Biochemist: A phenylalanine on one of the target's helices sits amid this binding site. The target is a DUF5753 domain-containing protein from Actinomycetes: MRVMLHAHVDTESGNEAIRNGKMPQMMNSVMEQLKPEAAYFFPSMGRRSCMFIFDMQDSSQLPPVAETFFMELGAEVEIVPVMNADDLKKGLESLKTRG

The starting minibinder has 81 residues: SEEEKKIRKAIRYFERRARETKVKVKESRKNYEEAVAAYEEAGEGAEGAEAVRKTRTAFRVYLNAKNTMKRIAAFLKRLLQ

Here is the predicted structure of the unmutated complex.
Amino acid sequence: MRVMLHAHVDTESGNEAIRNGKMPQMMNSVMEQLKPEAAYFFPSMGRRSCMFIFDMQDSSQLPPVAETFFMELGAEVEIVPVMNADDLKKGLESLKTRG
Amino acid sequence: SEEEKKIRKAIRYFERRARETKVKVKESRKNYEEAVAAYEEAGEGAEGAEAVRKTRTAFRVYLNAKNTMKRIAAFLKRLLQ
Repeated sequence: MRVMLHAHVDTESGNEAIRNGKMPQMMNSVMEQLKPEAAYFFPSMGRRSCMFIFDMQDSSQLPPVAETFFMELGAEVEIVPVMNADDLKKGLESLKTRG
Repeated sequence: SEEEKKIRKAIRYFERRARETKVKVKESRKNYEEAVAAYEEAGEGAEGAEAVRKTRTAFRVYLNAKNTMKRIAAFLKRLLQ
């Protein structure tokens, strides 16, 4: 299942992770765990933010990644199902084959 | 099914973590309030300001974590519907 993990990093926790050099290591660890098809890092409403699009094959993938965001980065995290254009096309085509 | 069992296990994990973290939210809120009261009582010193900052950050971190754990559990529950 294709999902988006969207996170907003706590400002003071993010500042500390940059000062101690751990931010790149934490992000690399998340990238290795999720193997996302797309990853974006951007400012949003004054906070360091990231978004990962990945295939969630097993919900057991979530606890290790989420703990990094919770305890190290104090992040607010949202996970939602998403479709790319191909997924949407397949979904619409399935409406024609019901019969 | 095997997938449903894994999803339910993940729901239980995040619900348990939310309950554990709720305790930390209460403790960190109390610590923050105490640091603010001590700072106001003793005057505006650099050490007091640092204590207020640190306890406020801890409180915010635990609060964000609890809310996120609840949101993830809710997302996983919707997968079962």

How do they meet?

Structural biologist: Two binder helices gather around that residue, the target's Phe70. The first also reaches target Asp58 and Glu67, while the second runs from target Glu12 to a hydrophobic patch on the strands. All the structures and binding outcomes here are computed predictions, with nothing measured.

Biochemist: Each variant builds on the best binder so far, the incumbent. Would mutating Asn64 to Arg beat the starting design?

Structural biologist: Probably not; they're predicted to be even. This second-helix residue trades a hydrogen bond with the target's Gly74 backbone for a salt bridge to Asp10. It also nears the target's positive Arg47, so gains and costs may cancel.

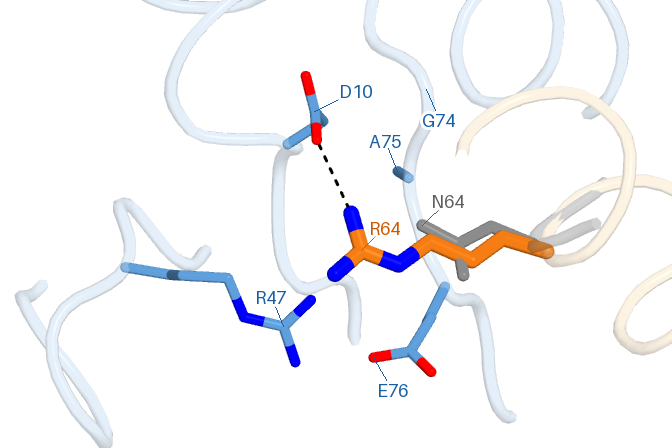
Asn64 to Arg, with the old side chain gray, the new one orange, and target Asp10, Arg47, Gly74 and Glu76 blue. The close-ups each come from a single predicted structure, whose polar contacts are dashed; the text follows the consensus of the predictions, so the two can differ.

Biochemist: How does predicted affinity change with Thr68 to Gly?

Structural biologist: It rises sharply, making this the incumbent. Threonine, on the second helix, rests against target Phe70 and Val77 and hydrogen-bonds to the latter's backbone. Glycine only grazes them, but binder Tyr13 gains packing against target Glu67, and binder Phe75 against target Val3. Removing the side chain may let the helices settle better.

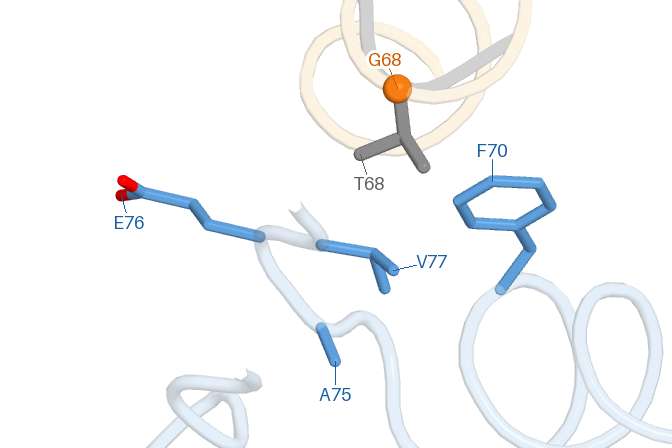
Thr68 to Gly, beside target Phe70, Ala75, Glu76 and Val77.

Biochemist: Does Ala10 to Asn diminish binding?

Structural biologist: Yes, predicted binding is greatly diminished. Alanine, on the first helix, just brushes target Ser59, and the variant has no reliable placement. A larger polar group may fit poorly among these particular neighbours.

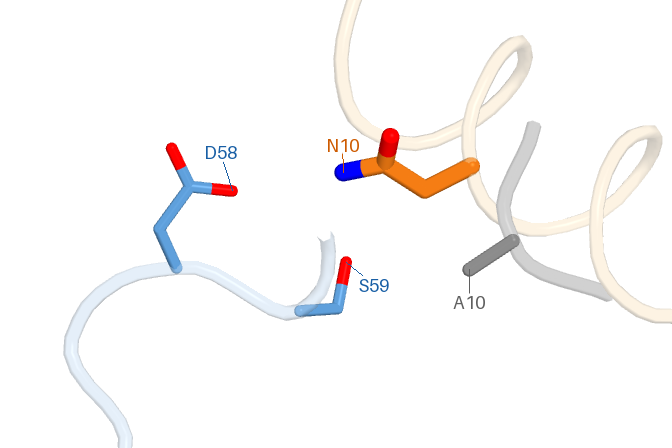
Ala10 to Asn, overlaid on the incumbent's pose near target Asp58 and Ser59.

Biochemist: Where does Phe75 to Leu belong: stronger, weaker or unchanged?

Structural biologist: Much weaker, by prediction. This second-helix ring spans target Met1, Val3, Met56, Ile79, Val80 and Pro81. With leucine, no convincing complex emerges; although hydrophobic, it presumably covers too little of that patch.

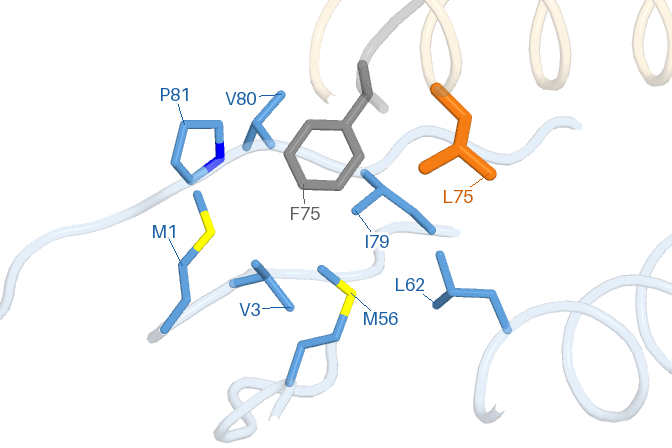
Phe75 to Leu, overlaid on the incumbent's pose near target Val3, Met56, Ile79 and Pro81.

Biochemist: Would an Ala65 to Met variant outbind the incumbent?

Structural biologist: Probably not; they're modelled as about equal, so alanine stays. Methionine keeps the second helix's contact with target Phe70 and adds Met71. Elsewhere, binder Val61 gains target Asp10, but binder Phe75 loses target Met1 and binder Glu3 approaches the target's like-charged Asp58, perhaps offsetting the gains.

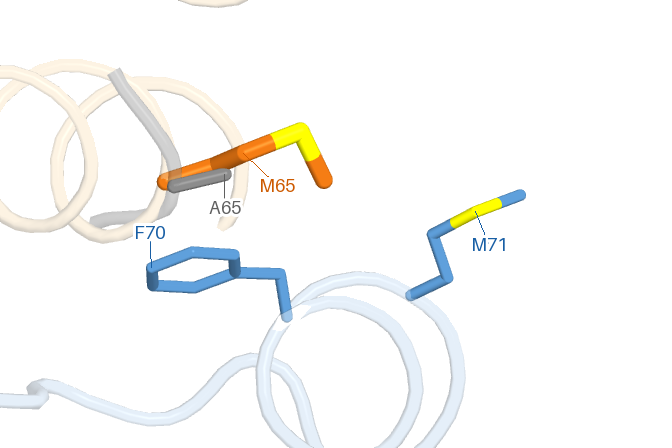
Ala65 to Met, beside target Phe70 and Met71.

Biochemist: What does Phe14 to Met do to affinity?

Structural biologist: Predicted affinity falls steeply. This first-helix ring lies against target Leu62, Pro63 and Ala66, whereas the variant's position is uncertain. A flexible chain may be a poor substitute for a flat, rigid face.

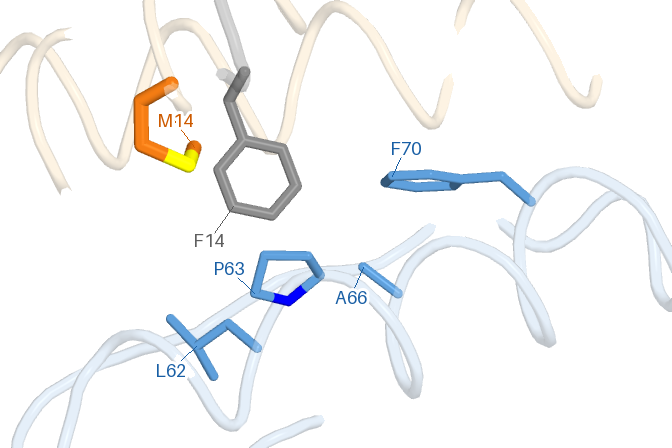
Phe14 to Met, overlaid on the incumbent's pose near target Leu62, Pro63 and Ala66.

Biochemist: Is binding diminished by Arg56 to Lys?

Structural biologist: No, it's predicted to be undiminished, and the incumbent stays. Neither side chain holds a lasting target contact from this second-helix position, and the charge is conserved. Binder Phe75 loses target Val3 at no evident cost.

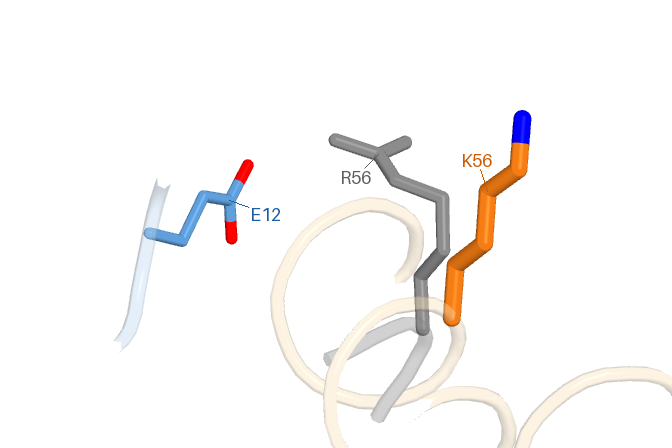
Arg56 to Lys, with target Glu12.

Biochemist: Is Glu3 to Gly stronger, weaker or no different?

Structural biologist: Far weaker in the prediction, with no dependable pose. The glutamate only skims target Gln57 and Ser59, so contacts don't explain this. Glycine might loosen the start of the first helix.

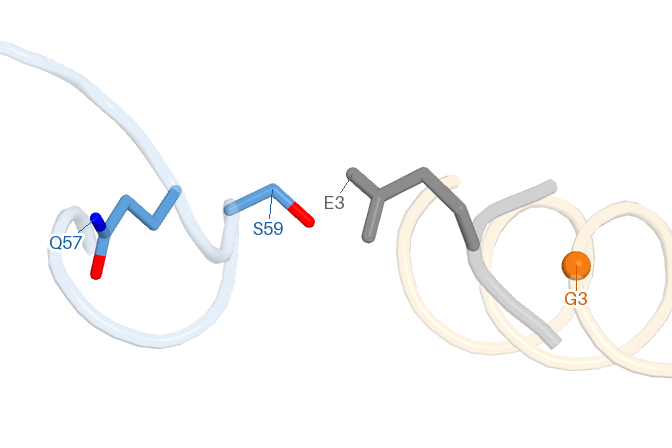
Glu3 to Gly, overlaid on the incumbent's pose near target Gln57 and Ser59.

Biochemist: If Phe14 to Tyr were built, would it beat the incumbent?

Structural biologist: Probably not; it's expected to fall far short, and its placement is unresolved. Tyrosine keeps the ring but brings a hydroxyl toward the target's nonpolar Leu62, Pro63 and Ala66. Taken with methionine, that suggests both shape and polarity matter.

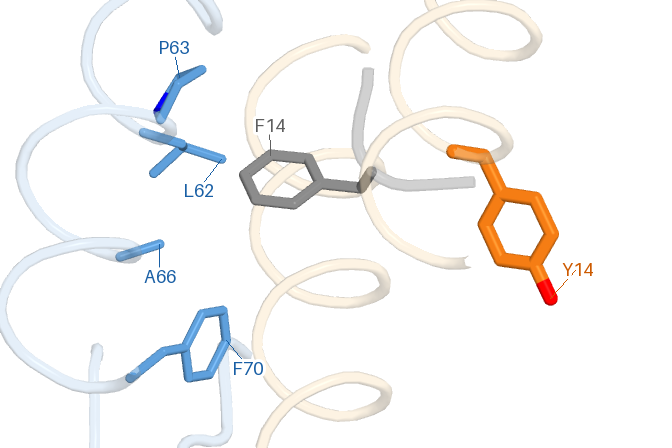
Phe14 to Tyr, overlaid on the incumbent's pose near target Leu62, Pro63 and Ala66.

Biochemist: How does affinity respond to Tyr13 to Trp?

Structural biologist: Computed affinity drops a long way. On the first helix, either ring lies against target Pro63 and Glu67, but tryptophan loses the hydrogen bond to Glu67. The tyrosine hydroxyl seems well placed for that carboxylate, though extra bulk could also hurt.

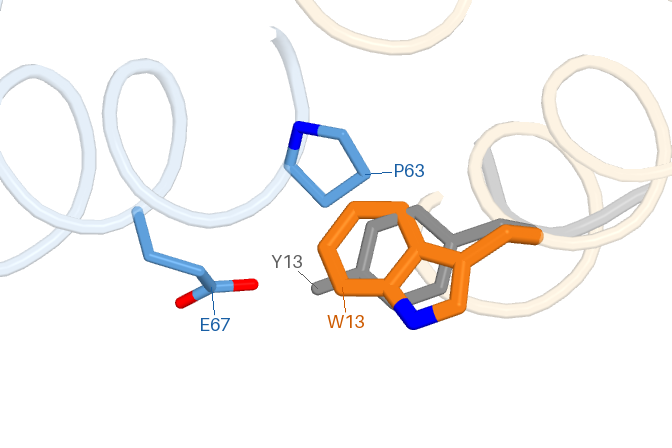
Tyr13 to Trp, beside target Pro63 and Glu67.

Biochemist: Is binding diminished by combining Arg17 to Ala, Val61 to Leu and Phe75 to Ile?

Structural biologist: Yes, severely, by prediction, and no trustworthy arrangement appears. In the incumbent, first-helix Arg17 forms a salt bridge with target Glu67, and second-helix Val61 touches target Gly74. Losing the Phe75 ring could suffice, but these mutations can't be separated.

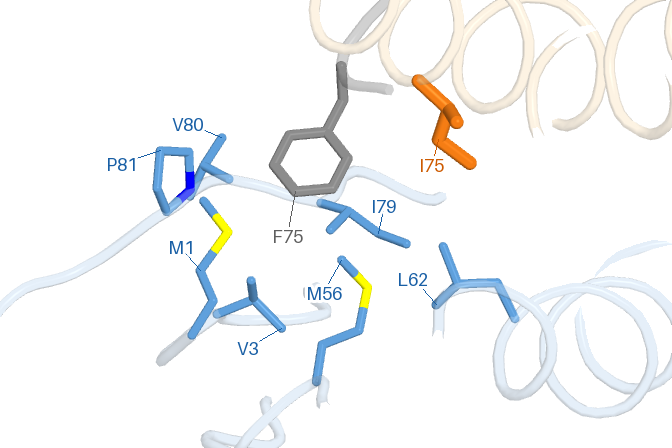
Phe75 to Ile, overlaid on the incumbent's pose near target Val3, Met56 and Ile79.

Biochemist: How would you classify Ile72 to Val, Phe75 to Asp and Leu76 to Arg together?

Structural biologist: As a much weaker predicted binder, without a settled pose. The original second-helix residues cover hydrophobic target surface, including Phe70, Ile79 and Leu62. Shrinking one and charging the others probably sacrifices packing and makes burial costly.

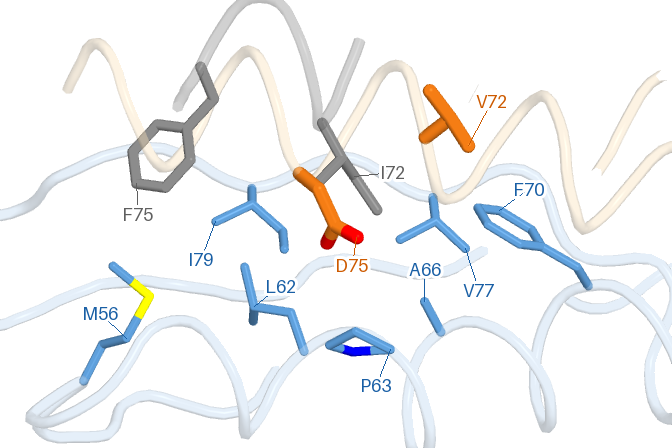
Phe75 to Asp and Ile72 to Val, overlaid on the incumbent's pose near target Met56, Phe70 and Ile79.

Biochemist: Would Arg60 to Tyr, Gly68 to Val and Phe75 to Val outdo the incumbent?

Structural biologist: Probably not; predicted binding is far poorer and the docking unclear. The second helix gives up the arginine that pairs with target Asp10, regains bulk facing target Phe70 and Val77, and loses its ring over the strands. Any of these could contribute.

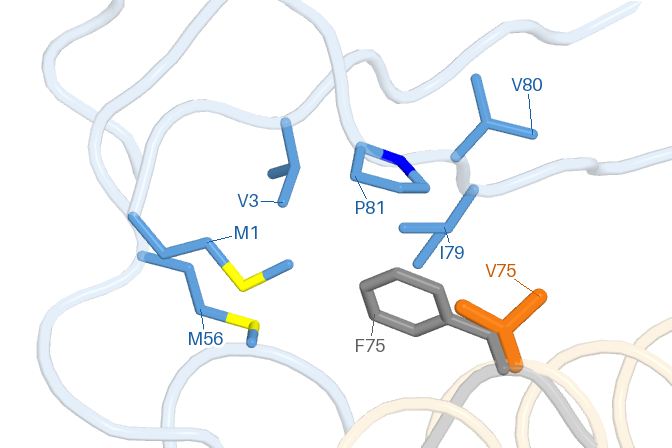
Phe75 to Val, overlaid on the incumbent's pose near target Met56, Ile79 and Pro81.

Biochemist: What happens to affinity with Glu3 to Asn, Met69 to Ile and Ile72 to Trp?

Structural biologist: Modelled affinity falls heavily. Binder Met69 and Ile72 both lean on target Phe70 from the second helix. Branching at one and a big ring at the other might crowd it, but without a credible pose that's conjecture.

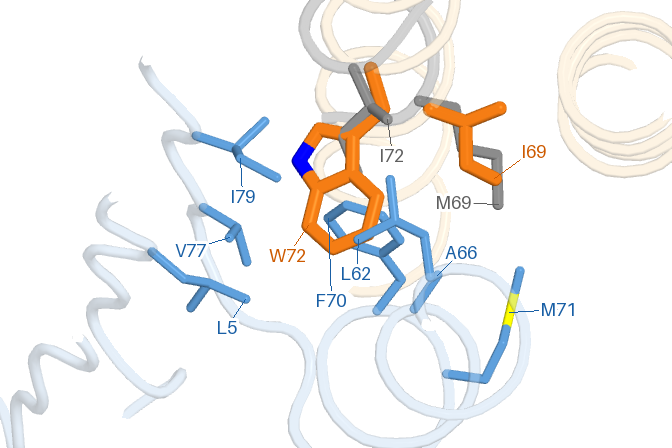
Ile72 to Trp and Met69 to Ile, with target Phe70, Met71, Val77 and Ile79.

Biochemist: Does Phe14 to Leu reduce binding?

Structural biologist: Yes, predicted binding is much reduced, and the binder can't be placed with confidence. Like methionine, leucine suggests that hydrophobicity alone isn't enough against target Leu62, Pro63 and Ala66.

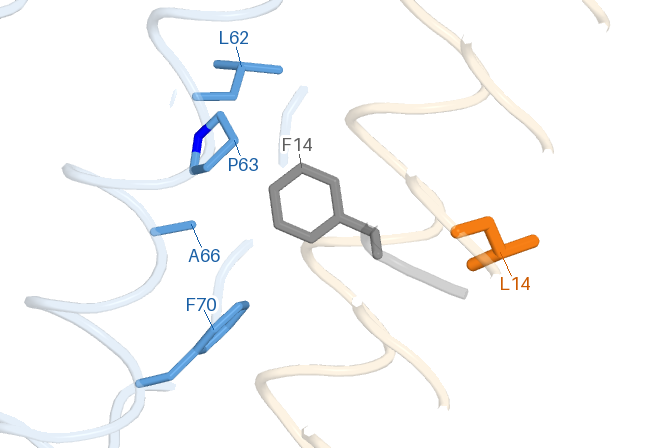
Phe14 to Leu, overlaid on the incumbent's pose near target Leu62, Pro63 and Ala66.

Biochemist: Stronger, weaker or unchanged for Val61 to Phe, Ala65 to Met and Met69 to Tyr?

Structural biologist: Much weaker, as computed. Binder Phe61 and Met65 both add contact with target Met71, while binder Tyr69 keeps target Phe70 and hydrogen-bonds to Glu67. Those gains don't explain the loss. Met65 is neutral alone, so perhaps the larger side chains crowd one another.

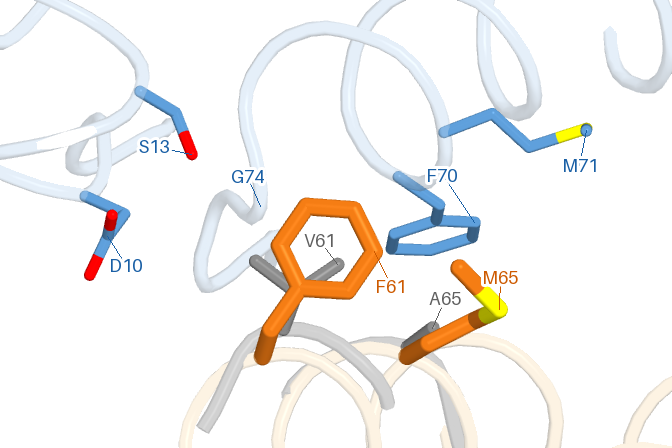
Val61 to Phe and Ala65 to Met, beside target Phe70, Met71 and Gly74.

Biochemist: Would a variant with Lys6 to Ser, Ala10 to Asn and Met69 to Tyr beat the incumbent?

Structural biologist: Most likely, yes; it's predicted to bind better and becomes the incumbent. On the first helix, Ser6 hydrogen-bonds to target Asp58, replacing lysine's salt bridge there and its backbone bond to target Ser59. Binder Asn10 hydrogen-bonds to target Ser59 and Ser60. Binder Tyr69 keeps target Phe70, adds Met71 and bonds to Glu67, which loses its packing against binder Tyr13.

Asn10 fares badly alone, and Tyr69 also appears in a losing combination, so context matters. Perhaps the shorter serine makes room for asparagine, but no single mutation can take the credit.

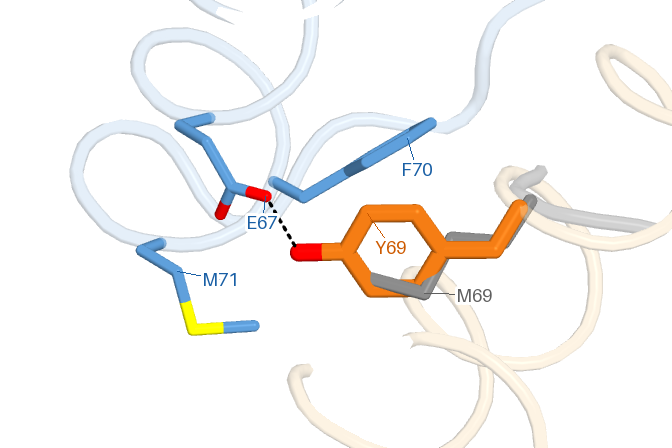
Met69 to Tyr, beside target Glu67, Phe70 and Met71.

Biochemist: Which design is best overall?

Structural biologist: The one carrying Lys6 to Ser, Ala10 to Asn, Thr68 to Gly and Met69 to Tyr. It has a confidently modelled interface and is predicted to bind far better than the start: SEEEKSIRKNIRYFERRARETKVKVKESRKNYEEAVAAYEEAGEGAEGAEAVRKTRTAFRVYLNAKNGYKRIAAFLKRLLQ

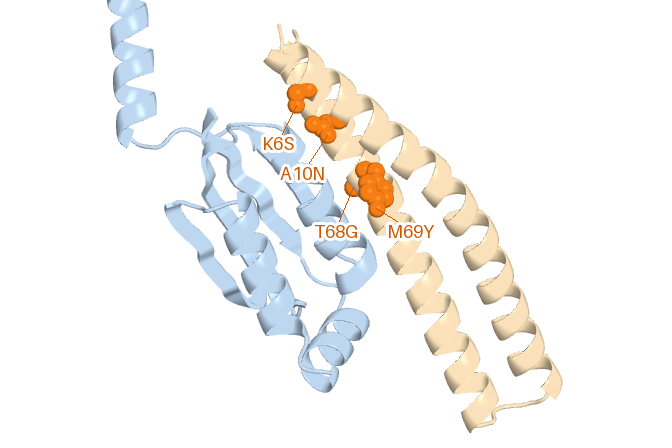
The final complex, with the target pale blue, the binder pale orange and the changed side chains as orange spheres.

Biochemist: So what does this target want from a binder?

Structural biologist: The predictions favor phenylalanine at binder position 14, against target Leu62, Pro63 and Ala66, and at 75, over the patch around target Ile79. Around target Phe70, they favor a binder with tiny Gly68 and packing from Ala65, Tyr69 and Ile72.

The preferred design also supplies polar partners: its Tyr13, Arg17 and Tyr69 meet target Glu67, and its Arg53 and Arg60 pair with target Glu12 and Asp10. Its short hydrogen-bonding residues, Ser6 and Asn10, meet target Asp58 through Ser60, and are supported only as a set with Tyr69.

On the binder, the predictions argue against replacing either phenylalanine, putting tryptophan at 13 or glycine at 3, adding Asn10 alone, or enlarging 61, 65 and 69 together. Extra contacts alone don't ensure better predicted binding.